Nanobody mutations against a putative pterin-4-alpha-carbinolamine dehydratase

Target, the putative pterin-4-alpha-carbinolamine dehydratase of Litorimonas taeanensis: METLNPKDVAQDLDGWTGGDDFITKVFRFDDFAQAFGWMTQIAIIADKMDHHPEWFNVYNRVDVTLTTHDAGGVTEKDVTLAKAMEKAAT

Starting binder, a 125-residue nanobody (VHH): DVQLVESGGGSVQAGGSLRLSCAASGKTYGLGMFGWFRQAPGKEREGVAAGYTYNDRRYYADSVKGRFTVSLDNAENTVYLQMNSLKPEDTALYYCAAAEEISAFYFEPSKYDYWGQGTQVTVSS

A model of the two together, with the target as the first chain:
């Protein structure tokens, strides 16, 4: 499974930052219902992909970390999920 | 607010071990990341170890990889730093830090909202 450079990936994704072996972004919504609704939409996509985010929700904030554990870094699966997260948040 | 209190510092011979603890109190449920920093005399504060509260990924400075282990006990709101195979160059004032929002720049002190007062670690040859 091919890994990508996280910083290069994050340059092409508005608001994302690349760490050592992950990409990350903090999403903010109007309230809890909007944040949870967005998470529910993403969960359906993640389930179909069999690829899931590491994320943390407090009220209207969702902290997201994406990485591919089996690959030891960022892969196209992480990029695909990040794009879905962005599309659902607009 | 959040308060952080470090403990477990002291003096040890080179090759020895110490375990630092950082107890968090206050409104801790919203913290997204934690870290350990150190500052030796005449040097800038540097990141040593860090992690996010909601996963099991931990990050280490190259100088401590394989020797130090950071862990989180959510039930006790306590972060630990296990320091093994200590060297004289590990001598420093060690600080615990925490932040509400996560960041990929987990070794940047400016990304942290809360800081402890520090605990001294001294390693003699």
């Amino acid at each position: 499974m091919e890994t990508l450079n996280p910083k290069d990936v994050a340059q092409d994704l508005d608001g994302w930052t690349g760490g050592d072996d992950f990409i990350t972004k903090v999403f903010r919504f109007d309230d809890f219902a909007q944040a949870f609704g967005w998470m529910t939409q993403i969960a359906i996509i993640a389930d179909k992909m069999d690829h899931h985010p590491e994320w943390f929700n407090v009220y209207n904030r969702v902290d997201v970390t994406l990485t591919t554990h089996d690959a030891g870094g960022v892969t196209e699966k992480d990029v695909t999920l990040a794009k879905a997260m962005e599309k659902a948040a607009t | 607010d959040v308060q952080l209190v470090e403990s477990g510092g002291g003096s040890v011979q080179a090759g020895g071990s110490l375990r630092l603890s950082c107890a968090a109190s206050g409104k801790t449920y919203g913290l997204g990341m934690f870290g350990w920093f150190r500052q030796a005399p005449g040097k800038e504060r540097e990141g040593v170890a860090a992690g996010y509260t909601y996963n099991d990924r931990r990050y280490y400075a190259d100088s401590v990889k394989g020797r130090f282990t950071v862990s989180l006990d959510n039930a006790e709101n306590t972060v630990y730093l296990q320091m093994n195979s200590l060297k004289p160059e590990d001598t420093a004032l060690y600080y615990c830090a925490a932040a509400e929002e996560i960041s990929a720049f987990y070794f940047e002190p400016s990304k942290y909202d809360y800081w402890g007062q520090g605990t001294q670690v001294t390693v003699s040859s």

The site on the target consists mostly of strand residues: T24, V26, R28, E54, W55, F56, V58, R61, D63, V64 and T65. A loop from T17 to F22 and the helix residue H69 complete it. Numbering runs sequentially along each chain and follows no antibody scheme. Every structure here is predicted, and every verdict on binding is computed from those structures rather than measured. The starting design, which has no reliably predicted placement on the target, serves as the first lead.

Trial 1. With E101H installed in CDR3, the nanobody is predicted to be an inferior binder. The mutation trades a negative charge for a mostly neutral ring. Neither version is placed on the target with confidence, so no contacts explain the difference, and E101 stays.

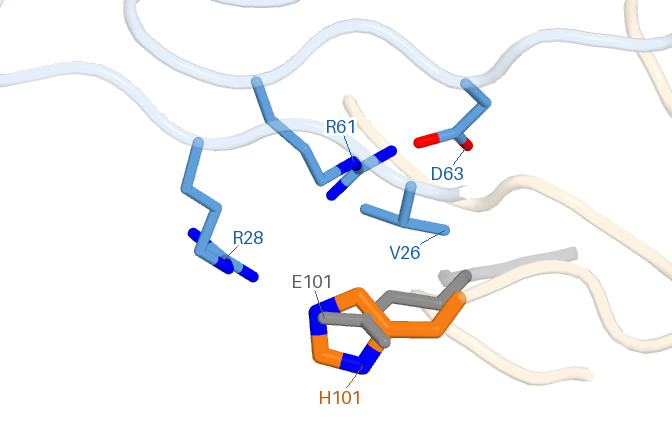
E101H with target V26, R28, R61 and D63, showing the old side chain in gray, the new one in orange and the target residues in blue. These views use one predicted model apiece and draw its polar contacts as dashes; the text goes by what most predictions agree on, which may be fewer bonds.

Trial 2. The binder with L31R is expected to bind less avidly than the current lead. A hydrophobic CDR1 side chain becomes long and positively charged. The binding geometry is uncertain both before and after, which leaves the cause open. L31 is retained.

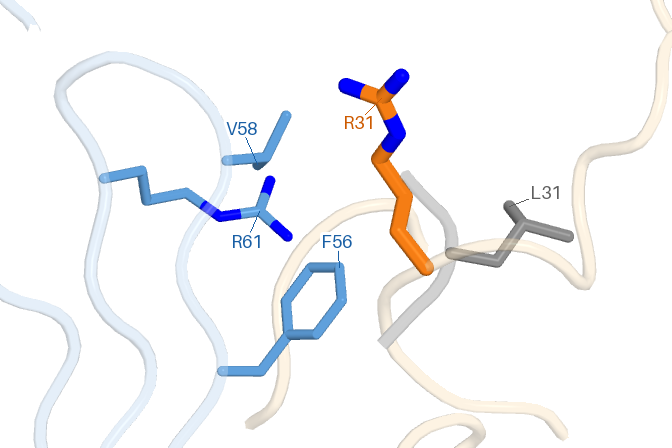
L31R with target F56, V58 and R61.

Trial 3. Incorporating R57Y reduces predicted affinity. An aromatic ring in place of this CDR2 arginine leaves the nanobody still without a dependable placement, so the loss cannot be traced to any contact. The starting design remains the current lead.

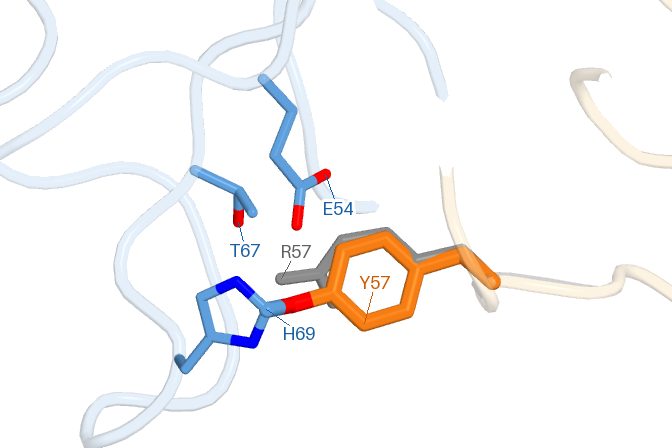
R57Y with target E54, T67 and H69.

Trial 4. Summary for G32Y: a predicted setback. The mutation puts a bulky ring at a CDR1 position that had no side chain. Again neither model is certain enough to show why it matters, and the glycine is kept.

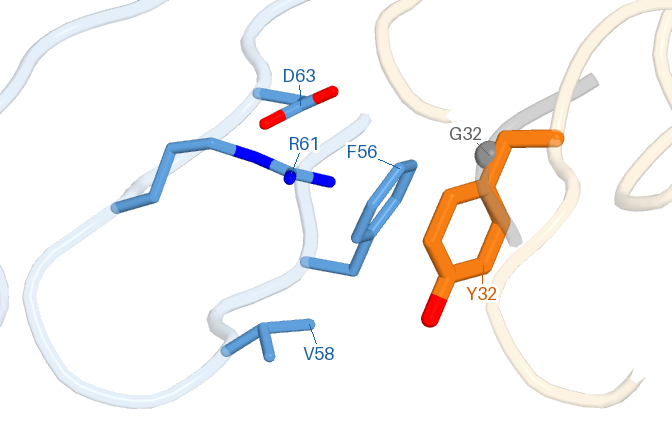
G32Y with target F56, V58, R61 and D63.

Trial 5. With Y54F installed in CDR2, the nanobody is predicted to be a far superior binder. It now takes a well-defined position, with binder F54 resting against target E54, W55, F56, D63 and T65. The only chemical change is the loss of a hydroxyl. A plausible reading is that this patch of strand suits a phenyl ring, while the tyrosine hydroxyl either lacks room or would give up water without finding a good hydrogen bond. Y54F is carried forward in the current lead.

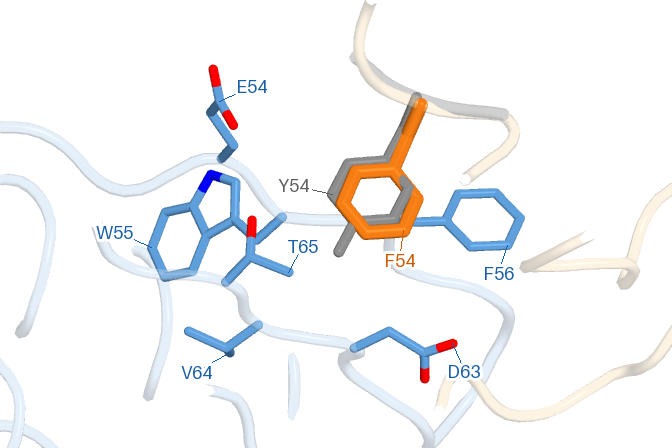
Y54F with target E54, W55, F56, D63, V64 and T65.

Trial 6. The binder with F54L is expected to bind far less avidly than the current lead. The ring that lay against target E54, W55, F56, D63 and T65 is gone, and the placement becomes uncertain again. Leucine is hydrophobic too, but smaller and branched, which suggests that the patch needs the broad, flat face of a ring. F54 stays.

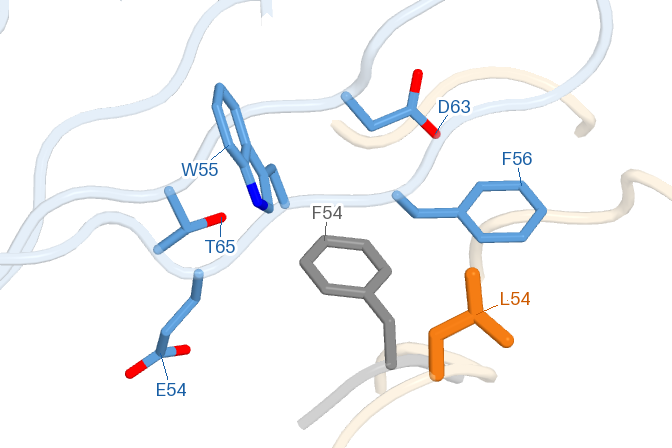
F54L with target E54, W55, F56, D63 and T65.

Trial 7. Incorporating S103G sharply reduces predicted affinity. Binder S103 in CDR3 only grazes target T24, yet the glycine variant has no reliable docking position. So slight a contact does not explain so large a loss. Glycine may make the loop too flexible to hold its shape against the target. The serine is retained.

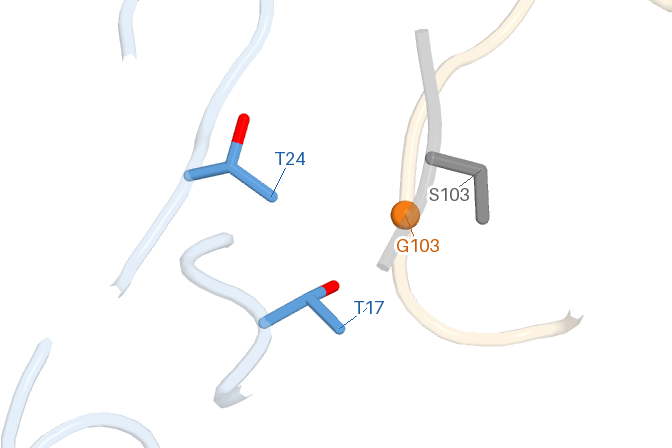
S103G with target T17 and T24.

Trial 8. Summary for G32A: a setback in predicted binding. Binder G32 makes marginal contact with target F56, R61 and D63, whereas alanine presses against F56. Elsewhere, the hydrogen bond from binder Y59 to target D21 disappears. The added methyl may nudge the nanobody enough to cost more than the local packing gains. G32 stays.

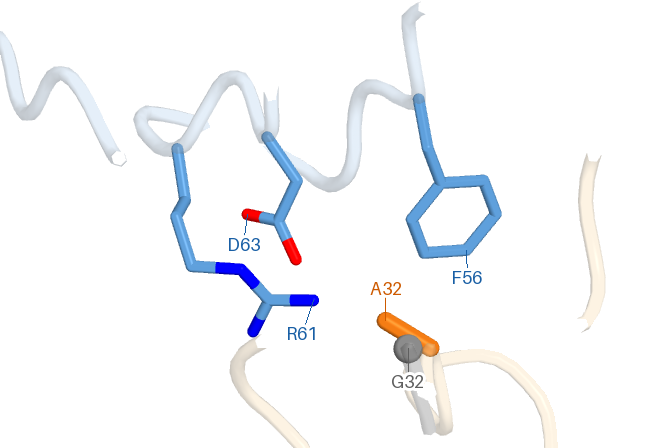
G32A with target F56, R61 and D63.

Trial 9. With R57L installed, the nanobody is predicted to be a superior binder. The arginine forms salt bridges with target D21 and E54, lies against T67 and hydrogen bonds to H69. Leucine gives all of these up and settles against target F22. Its neighbors adjust as well: binder N55 moves its hydrogen bond from target E54 to T65, and binder Y59 gains packing against target D21. Charged contacts carry a cost in shedding water and ordering a long side chain, so compact hydrophobic packing may be worth more here. Removing the charge is not necessarily enough, since tyrosine fares worse than arginine in trial 3, though in a design with no defined placement. The current lead becomes Y54F+R57L.

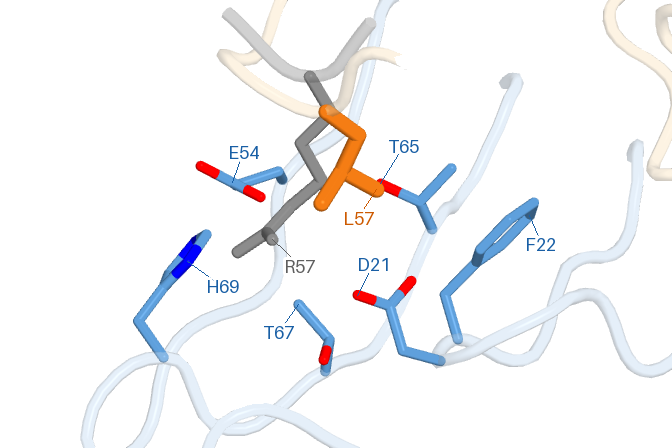
R57L with target D21, F22, E54, T65, T67 and H69.

Trial 10. The binder with Y59W is expected to bind less avidly than the current lead. Binder Y59 in CDR2 lies along target D20, D21 and F22 and hydrogen bonds to D21. Tryptophan keeps only the F22 contact, and a regained hydrogen bond from binder N55 to target E54 does not make up the difference. Tyrosine seems to suit this acidic loop because it offers both a ring and a well-placed donor. Y59 is kept.

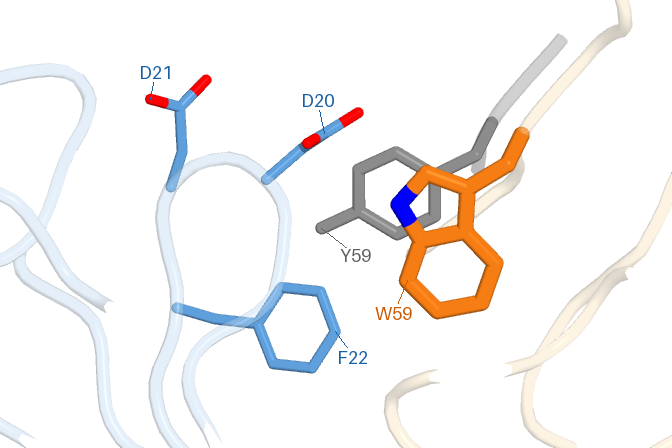
Y59W with target D20, D21 and F22.

Trial 11. Incorporating F54W greatly reduces predicted affinity. Phenylalanine fits against target E54, W55, F56, D63 and T65, while the tryptophan variant cannot be placed with confidence. Taken with the tyrosine and leucine results, this points to a closely fitted patch that takes a plain phenyl ring and has little tolerance for extra bulk, polarity or a different shape. F54 stays.

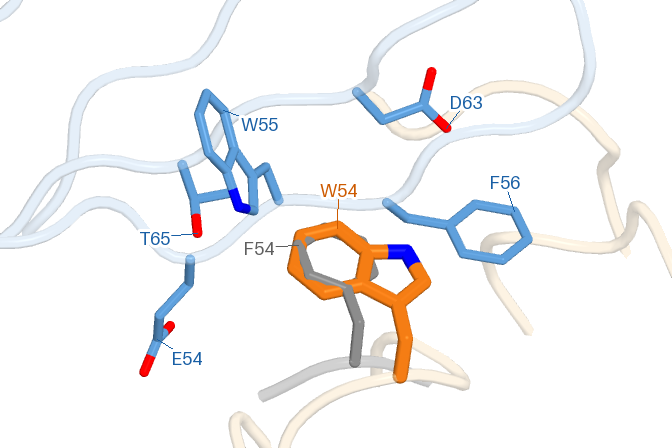
F54W with target E54, W55, F56, D63 and T65.

Trial 12. Summary for G30D: a large predicted setback. Binder G30 in CDR1 hydrogen bonds through its backbone to target R61, and the aspartate variant loses its defined position altogether. An acid near an arginine might look attractive, but the existing bond depends on the path of the main chain. Glycine may allow a turn or a close approach that aspartate cannot. G30 is retained.

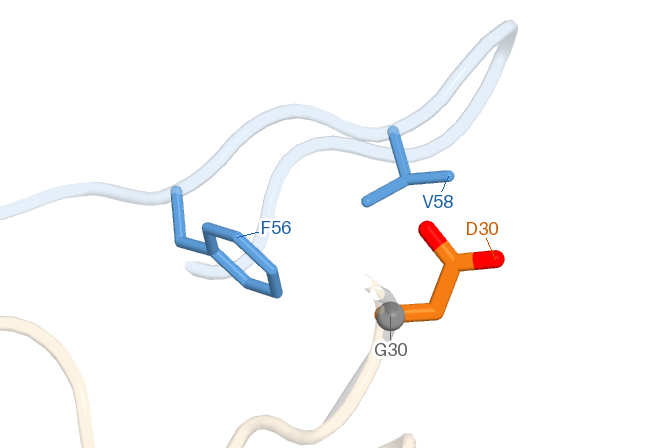
G30D, overlaid on the earlier design's pose, with target F56 and V58.

Trial 13. With L31I installed, the nanobody is predicted to be a roughly equivalent binder. Both side chains only brush target F56, so exchanging one hydrophobic isomer for the other probably changes little at the interface. The current lead keeps L31.

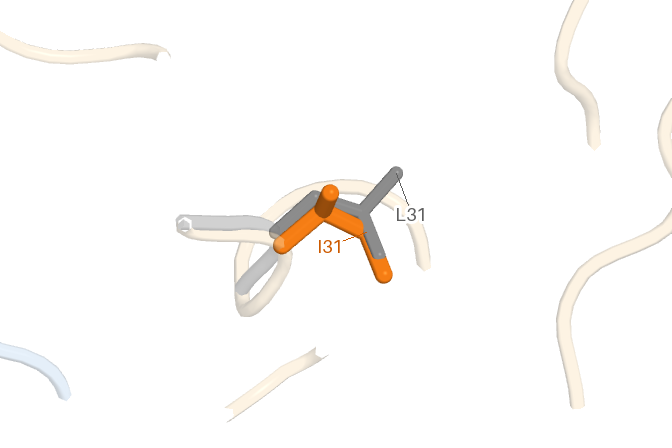
L31I, with no target residue near enough to be drawn.

Trial 14. The binder with G32A, this time added to Y54F+R57L, is expected to bind far less avidly than the current lead. Glycine lightly touches target F56 and D63, and alanine again packs against F56. These contacts alone do not account for the size of the loss. Alanine now loses in two backgrounds and tyrosine in another, which suggests that the position lacks room for a side chain or needs a backbone shape that favors glycine. G32 stays.

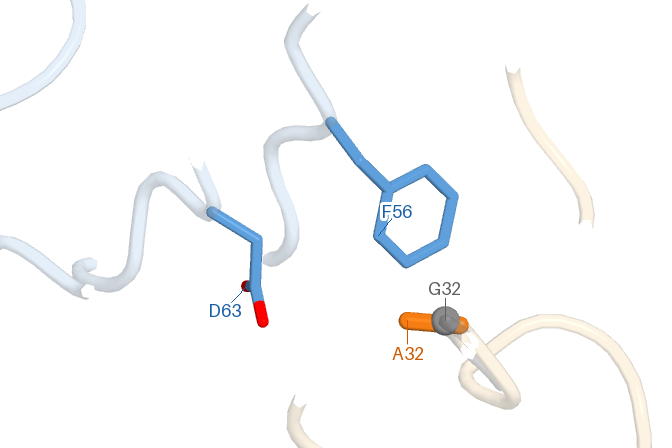
G32A with target F56 and D63.

Trial 15. Incorporating Y52N sharply reduces predicted affinity. The ring of binder Y52 in CDR2 leans on target F22, and with asparagine there the nanobody has no dependable placement. A short polar amide probably cannot replace that aromatic packing. The mutation is dropped.

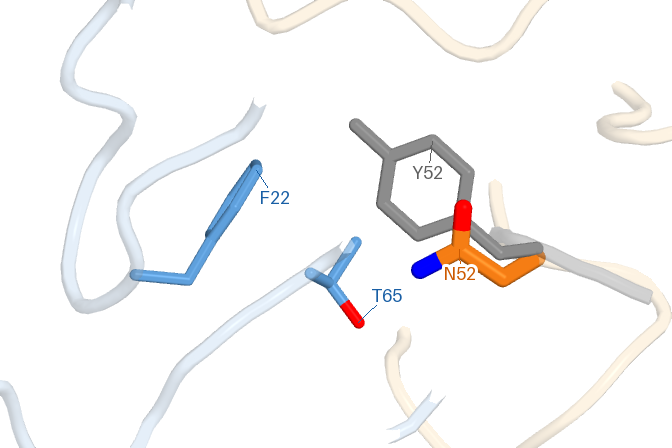
Y52N, overlaid on the earlier design's pose, with target F22 and T65.

Trial 16. Summary for Y52F: a predicted improvement. Phenylalanine keeps the contact with target F22 and adds packing against T65, while binder N55 regains its hydrogen bond to target E54. Read alongside Y52N, this suggests that the ring is the useful part and that it seats more closely without the hydroxyl. Y52F joins the current lead.

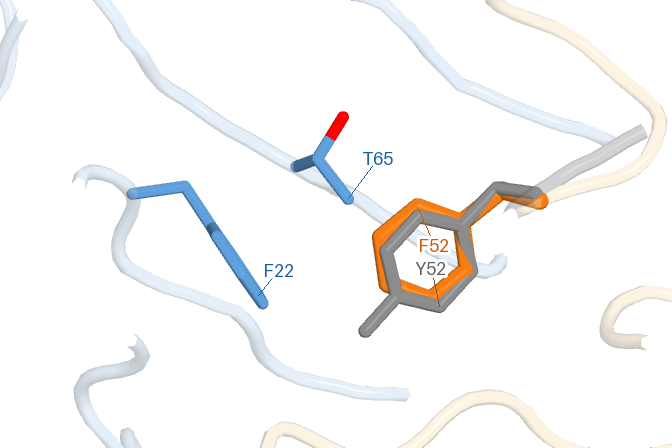
Y52F with target F22 and T65.

The best design overall is Y52F+Y54F+R57L, with every mutation in CDR2. It has a confidently modelled interface and is predicted to bind far better than the starting nanobody.

Final sequence: DVQLVESGGGSVQAGGSLRLSCAASGKTYGLGMFGWFRQAPGKEREGVAAGFTFNDLRYYADSVKGRFTVSLDNAENTVYLQMNSLKPEDTALYYCAAAEEISAFYFEPSKYDYWGQGTQVTVSS

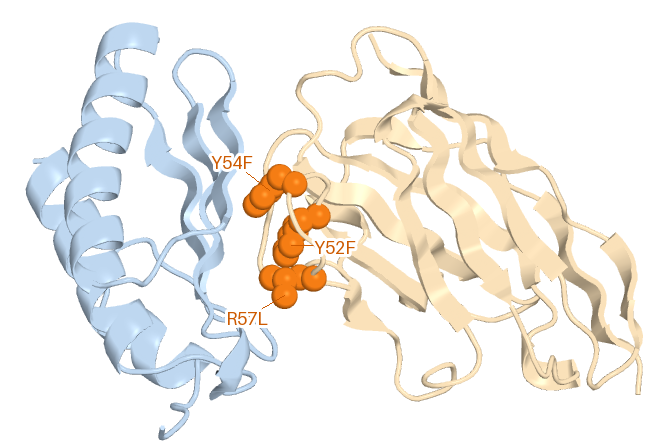
The whole final complex, with the target in pale blue, the binder in pale orange and the side chains that differ from the start as orange spheres.

Against this target, the predictions favor closely fitting hydrophobic side chains in CDR2. Binder position 54 calls for phenylalanine against the strand patch around target W55, F56 and T65, where tyrosine, leucine and tryptophan all fare far worse. Target F22 is another center of packing, best served among the residues tried by phenylalanine at binder position 52, leucine at 57 and tyrosine at 59. Hydrogen bonds accompany this packing, from binder Y59 to target D21 and from binder N55 to target E54 and T65.

The other loops complete the modelled interface, though most of their contacts are untested by mutation. Target R61 hydrogen bonds to the backbones of binder G30 and E100, and target D63 to the backbone of binder I102. Binder E101 forms a salt bridge with target R28, and binder Y29 rests on target V58. Binder A104, F105 and Y106 cover the target loop between T17 and F22.

The predictions favor keeping the glycines at binder positions 30 and 32, the glutamate at 101 and the serine at 103, with either leucine or isoleucine at 31. They weigh against enlarging the rings at 54 and 59 to tryptophan, removing the ring at 52 or 54, and choosing arginine over leucine at 57 for the sake of its salt bridges. They also caution against assuming that a residue in light contact with the target is free to change.